# A nanobody against a Nocardia recombinase domain protein

The target was a resolvase/invertase-type recombinase catalytic domain-containing protein from Nocardia, possibly a single domain of it.

Target sequence: MTFLALGYLRTDVSRQQREWDEARIRSLARRLGYDLADTIACDADDPVQVQRLMETVHELDVEAVIVPTADHFDEHTVPAELIKVTDVITVAPEQTFARWSTGALPRHD

Starting nanobody (both chains numbered sequentially): QVQLQESGGGLVQAGGSLRLSCAASGSISNFYRMGWYRQAPGKQRELVAHSYIDGTTRYADSVKGRFTISRDNAKNTVYLQMNSLKPEDTAVYYCNALGETGYYGYTPYWGQGTQVTVSS

All structures and changes in binding described here were computed, and none was measured.

## Trial 1: Y32F/H50M/L98I

The nanobody received one replacement in each binding loop: Y32F in CDR1, H50M in CDR2 and L98I in CDR3. The starting design, the first reference, had no reliable placement on the target, so the old residues had no assignable contacts. Predicted affinity decreased. The variant was equally hard to place, leaving the loss unexplained.

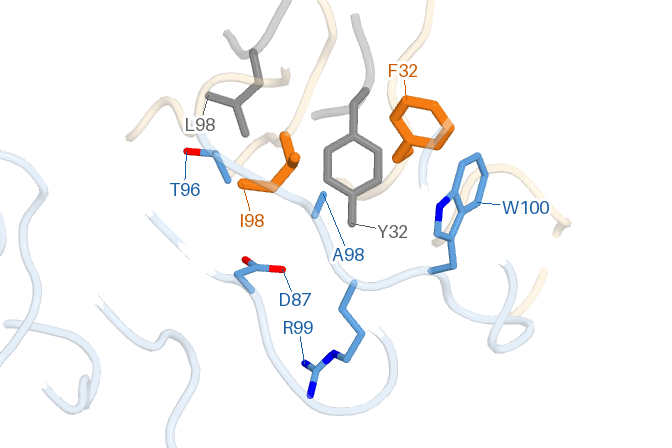
Y32F and L98I (old side chains gray, new ones orange) near target D87, T96 and A98 to W100 (blue). Only one of the repeated predictions is pictured each time, with dashes for its possible hydrogen bonds; the text goes by what most predictions agree on, which may be fewer bonds.

## Trial 2: G105Y

In CDR3, G105, also without defined partners, became tyrosine. Predicted affinity was essentially unchanged. The ring lay against target Q95 and F97, but this contact brought no evident benefit, and the starting design remained the reference.

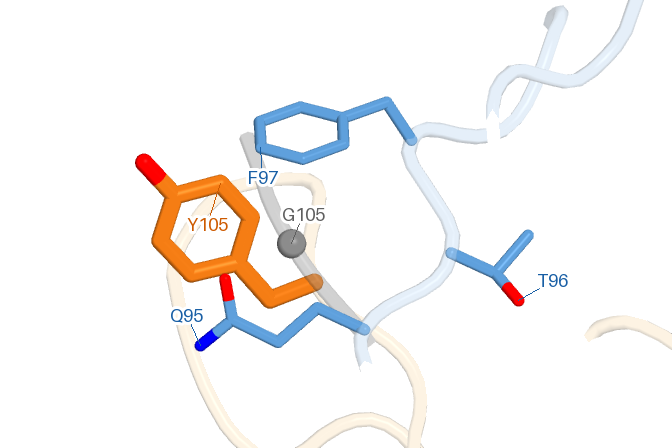
G105Y beside target Q95, T96 and F97.

## Trial 3: Y52D/Y59M

Two CDR2 tyrosines with no established contacts gave way to aspartate and methionine. The pair was predicted to stabilize the complex and became the reference. The nanobody now had a credible placement, yet D52 found no lasting partner and M59 only grazed target M1 and F3. These contacts hardly explained the gain, and neither replacement could be credited separately.

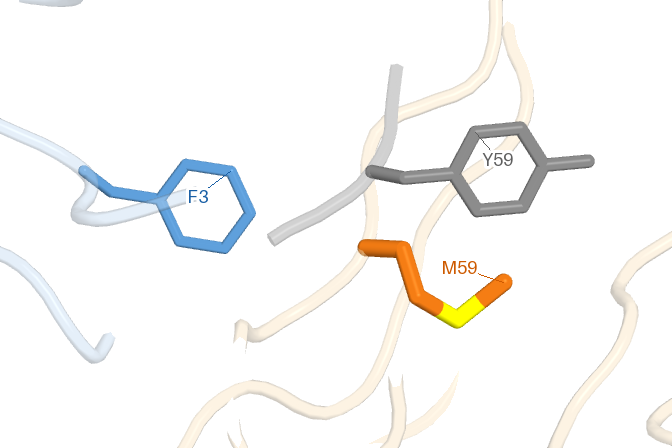
Y59M near target F3.

## Trial 4: Y106I

Y106 in CDR3 rested on target A98 and made a backbone-to-backbone hydrogen bond with T96, along a target strand. Replacing it with isoleucine was predicted to be severely damaging. The model no longer settled on a binding mode. A side chain that branches next to the backbone may have fitted poorly where a flat ring had lain.

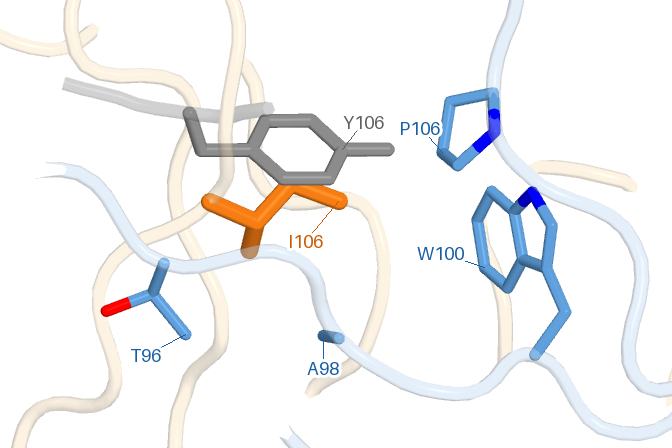
Y106I with target T96, A98, W100 and P106.

## Trial 5: R58I

R58 in CDR2 touched target F3 and formed a salt bridge with E63, although it also lay near the like charge of target R99. With isoleucine there, predicted affinity fell sharply. No dependable placement remained, suggesting that arginine's reach and charge pairing outweighed any repulsion.

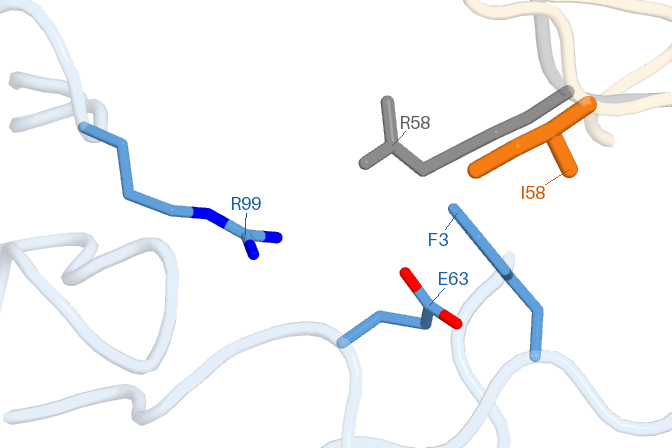
R58I among target F3, E63 and R99.

## Trial 6: Y106M/P108Y

Methionine replaced Y106, the partner of target T96 and A98, while tyrosine replaced CDR3 residue P108, which lay against target E94. The combination was predicted to be tolerated, without displacing the reference. M106 kept both the backbone bond and the A98 contact, Y108 reached target L32, and nanobody T107 gained a hydrogen bond to the E94 backbone. Flexible, unbranched methionine may have fitted where isoleucine had not, or the new contacts may have offset a loss.

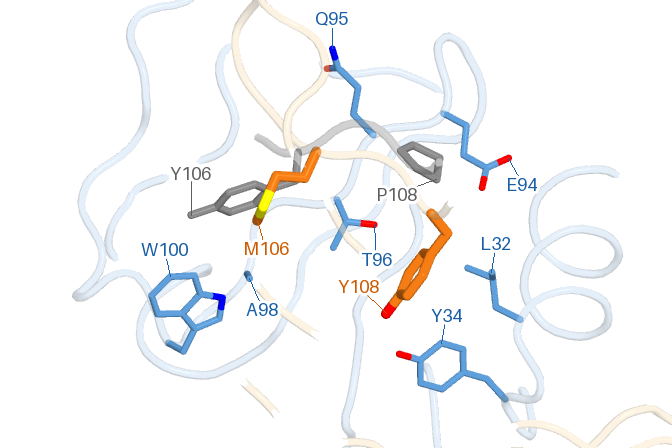
Y106M and P108Y with target L32, Y34, E94 to T96, A98 and W100.

## Trial 7: Y32F

Y32 in CDR1 leaned on target A98 and W100 and hydrogen-bonded to the R99 backbone. Phenylalanine, which lacks the hydroxyl, left predicted affinity about level, and the reference stood. The ring retained its contacts and nanobody R58 settled against target E63, so the lost hydrogen bond appeared dispensable in this setting.

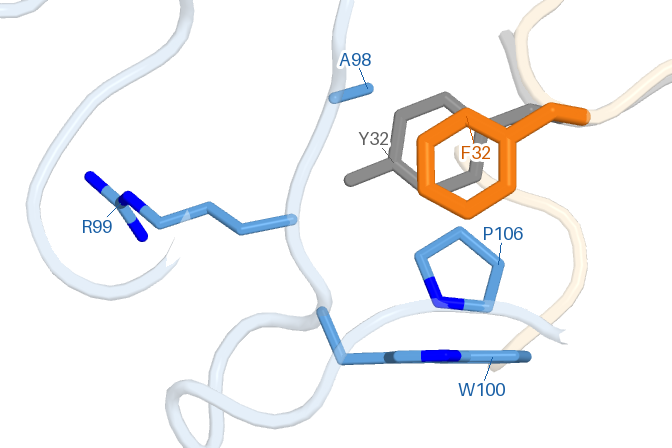
Y32F beside target A98, R99, W100 and P106.

## Trial 8: M59Y/E100R/Y104V

This trial restored tyrosine at 59, reversed the charge of E100 and shortened Y104, the latter two in CDR3. M59 had brushed target M1 and F3, E100 had brushed R107, and Y104 had lain against F97 and H108. The set was predicted to destabilize the complex. Its geometry became uncertain. Lost aromatic surface or repulsion from target R107 could have contributed, but the effects could not be separated.

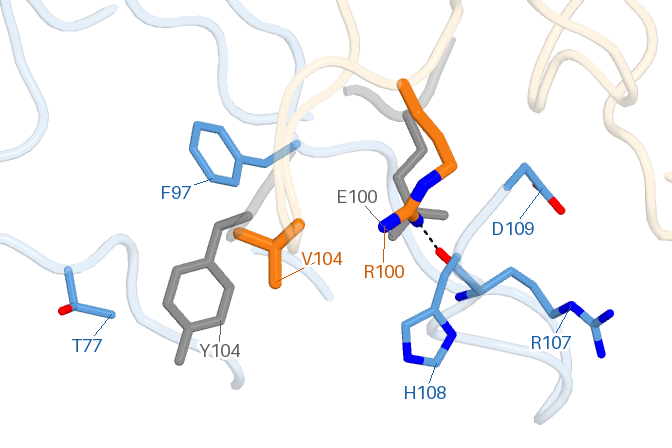
Y104V and E100R with target T77, F97 and R107 to D109.

## Trial 9: R58L

Leucine was substituted for R58, the partner of target F3 and E63. A large decrease in affinity was predicted. As with isoleucine, the nanobody could not be placed reliably, reinforcing the inference that hydrophobic contact alone could not replace a long, positively charged side chain.

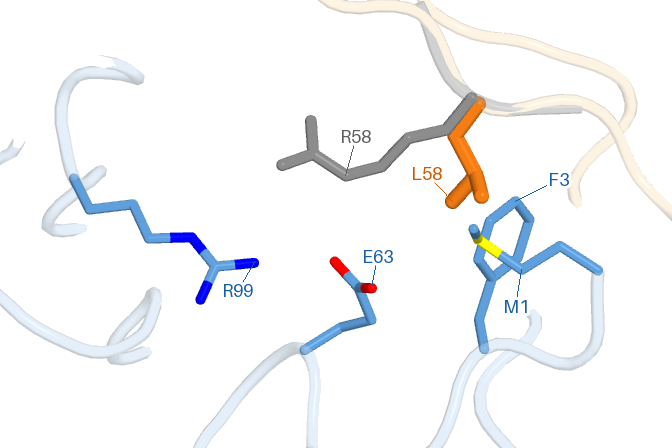
R58L, overlaid on the reference's pose, with target M1, F3, E63 and R99.

## Trial 10: I53Q/L98F/Y106R

Three nanobody residues changed together: I53 in CDR2, which touched target W100; L98, which touched T96; and Y106, which engaged T96 and A98. The replacements were predicted to destabilize the complex greatly. No clear binding mode survived. Polar groups at two packing positions and extra bulk at the third were all plausible causes.

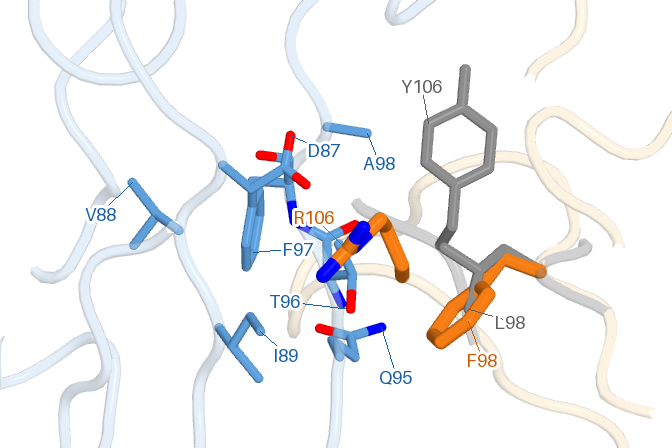
Y106R and L98F, overlaid on the reference's pose, with target D87 to I89 and Q95 to A98.

## Trial 11: G105L

G105 made only glancing contact with target T96 and F97. When it became leucine, predicted affinity increased greatly, and the variant became the reference. L105 nestled against target Q95 and F97. Nanobody Y32 gained packing and a hydrogen bond with target D87, and R33 bonded to target Y34, while nanobody D61 and Y104 lost their packing with target M1 and F97, respectively.

Leucine probably covered exposed strand surface and restrained a loop that glycine had left flexible. Tyrosine had reached the same residues without benefit in trial 2, so either side-chain shape or the intervening CDR2 replacements may have mattered.

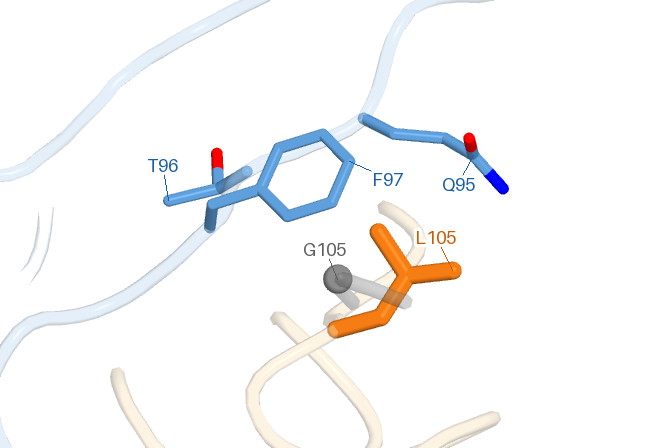
G105L beside target Q95, T96 and F97.

## Trial 12: Y106L

Y106 now lay on target T96 and A98, keeping its backbone bond to T96 and also bonding to the W100 backbone. Leucine in its place was predicted to be strongly damaging. L106 preserved the T96 and A98 interactions but could not make the bond to W100. Although nanobody Y104 gained contact with target I83, Y32 lost its hold on target D87 and R33 its bond to Y34. The tyrosine thus seemed to help position CDR1 as well as its own loop.

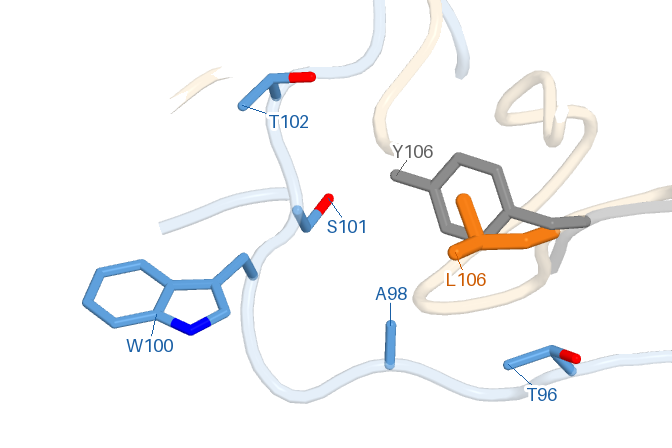
Y106L with target T96, A98 and W100 to T102.

## Trial 13: T56I

T56 in CDR2, which had no persistent contact with the target, became isoleucine. Predicted affinity decreased. I56 found no partner either, so the contacts offered no explanation.

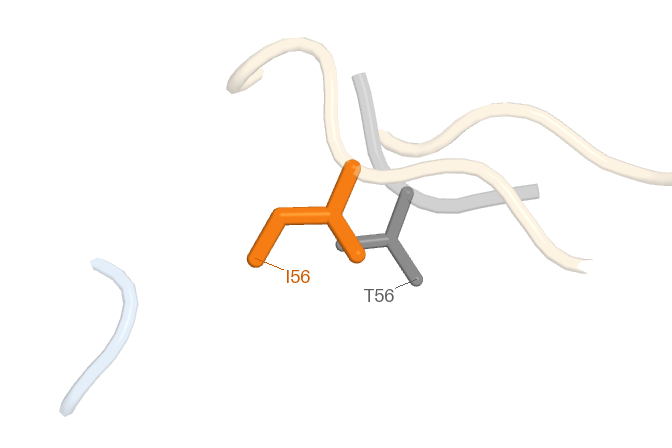
T56I, with no target residue close enough to be drawn.

## Trial 14: Y32W/D52Y

Y32, bonded to target D87 and lying against D87, A98 and W100, was enlarged to tryptophan, while the unengaged D52 reverted to tyrosine. The pair was predicted to destabilize the complex markedly. With no trustworthy placement for the variant, the cause remained unclear.

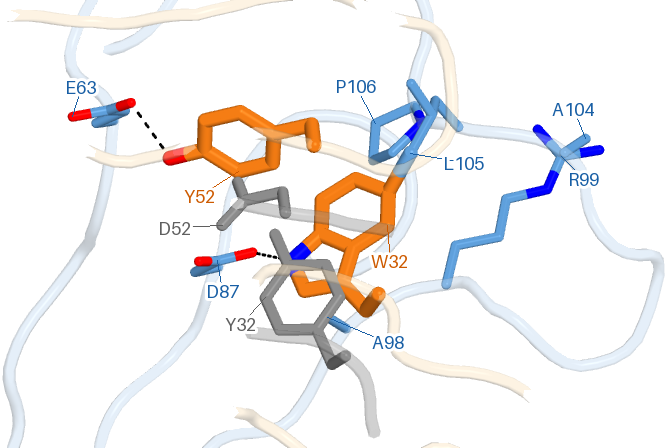
Y32W and D52Y with target E63, D87, A98, R99 and A104 to P106.

## Trial 15: Y32W/T56I

The same enlargement of Y32, the partner of target D87, A98 and W100, was combined with isoleucine at the unengaged T56. Predicted affinity dropped steeply. W32 touched target A98 and R99 but missed D87, and I56 merely skimmed S101. Nanobody D54 gained a bond to target S101 and R58 packed against E63, but framework L47 left target G33 and Y104 lost its backbone bond to A98. The larger ring may have unsettled the surrounding interface.

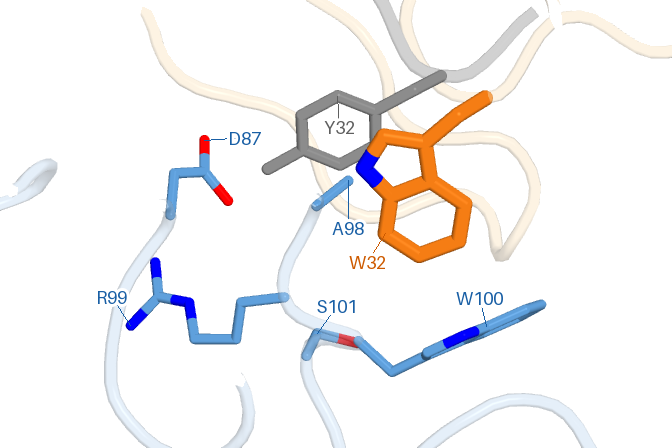
Y32W with target D87 and A98 to S101.

## Trial 16: Y32W/D52Y/T56I

All three replacements were made together, again from a reference in which Y32 engaged target D87, A98 and W100 while D52 and T56 had no steady partners. The combination was predicted to be advantageous and became the reference.

W32 hydrogen-bonded to target D87 and spread across D87, A98, R99 and W100. Y52 lay against target E63 and bonded to it, whereas I56 only brushed R99. Nanobody N30 and H50 gained hydrogen bonds to target T102 and E63, respectively, and D54 formed a salt bridge with R99. The salt bridges from nanobody R33 to target D87 and from R58 to E63 were lost.

Tyrosine plausibly suited the acidic E63 better than aspartate did, yet it had not sufficed in trial 14. Since both pairs containing W32 and the lone T56I had lowered predicted affinity, the replacements appeared to depend on one another. The slight contact of I56 did not explain its part.

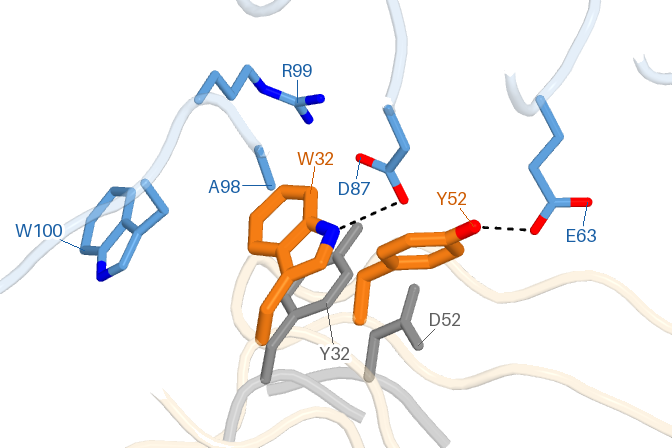
Y32W and D52Y with target E63, D87 and A98 to W100.

## Trial 17: M59Y/L105G

M59, in light contact with target F3, and L105, seated on Q95 and F97, both reverted to their starting identities. This was predicted to be highly damaging. The binding mode became indeterminate. Removal of the leucine was a likely cause given trial 11, although M59Y could have contributed.

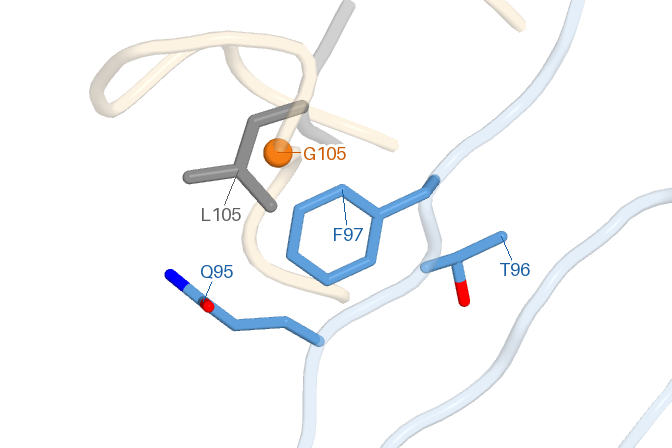
L105G beside target Q95, T96 and F97.

## Trial 18: W32Y/L105G

W32, which spanned target D87 and A98 to W100, returned to tyrosine, and L105, on Q95 and F97, returned to glycine. The complex was predicted to be much less stable. The nanobody shifted: Y32 kept the D87 hydrogen bond but packed only against A98, and G105 scarcely reached T96 and F97.

Nanobody R58 regained its salt bridge with target E63, along with its proximity to R99, and Y104 returned to F97. However, N30 lost target T102 and H50 lost its bond to E63. Shrinking both side chains probably removed surface that had held the loops in position.

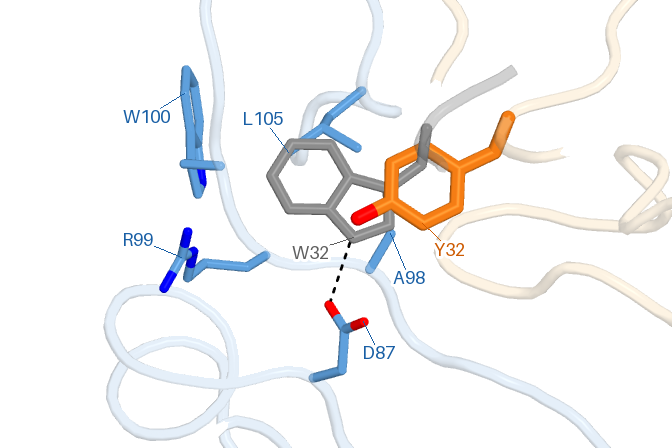
W32Y with target D87, A98 to W100 and L105.

## Trial 19: R33N/Y52Q/Y103R

One residue changed in each loop: R33, bonded to target Y34; Y52, bonded to and lying against E63; and Y103, resting on target G103. Predicted affinity decreased substantially. The nanobody moved, N33 and Q52 had no lasting partners, and R103 met target H108 instead. N30 also lost target T102, and W32 its bond to D87. The shorter amides may have lacked the reach of the residues they replaced, though no single replacement could be blamed.

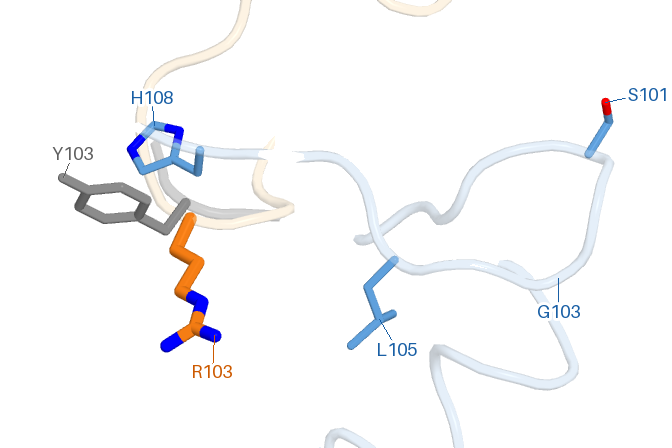
Y103R with target S101, G103, L105 and H108.

## The final design

The best design came from trial 16. It carried Y32W/T56I/Y59M/G105L relative to the start, with position 52 back at tyrosine. Its interface was modelled with confidence, and its predicted affinity was far above that of the starting nanobody.

Final sequence: QVQLQESGGGLVQAGGSLRLSCAASGSISNFWRMGWYRQAPGKQRELVAHSYIDGITRMADSVKGRFTISRDNAKNTVYLQMNSLKPEDTAVYYCNALGETGYYLYTPYWGQGTQVTVSS

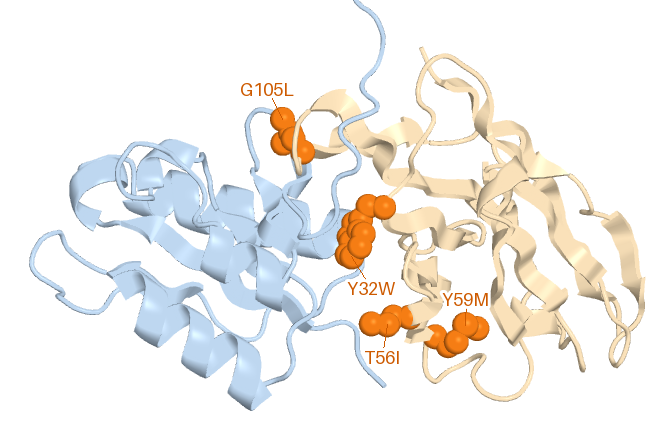
The final complex, with the target pale blue, the nanobody pale orange and side chains that differ from the start as orange spheres.

## What the target wants from a binder

The predictions favored a CDR3 laid along target Q95 to A98, with backbone hydrogen bonds from nanobody Y104 and Y106. Leucine at 105, against target Q95 and F97, gave the clearest single gain. Position 106 favored tyrosine, which both packed and reached the target W100 backbone; methionine was tolerated in company with P108Y.

In CDR1, the models favored an aromatic residue at 32, ultimately a tryptophan bonded to target D87, but only together with Y52 and I56. In CDR2, they favored hydrogen-bonding side chains facing target E63 and arginine at 58, which lay against target F3 and finally paired with target D61. Nanobody R33, D54, E100 and several framework residues added modelled contacts whose individual worth was not isolated.

The predictions argued against glycine at 105, branched aliphatic residues at 58 or 106, and taking only part of the Y32W/D52Y/T56I combination.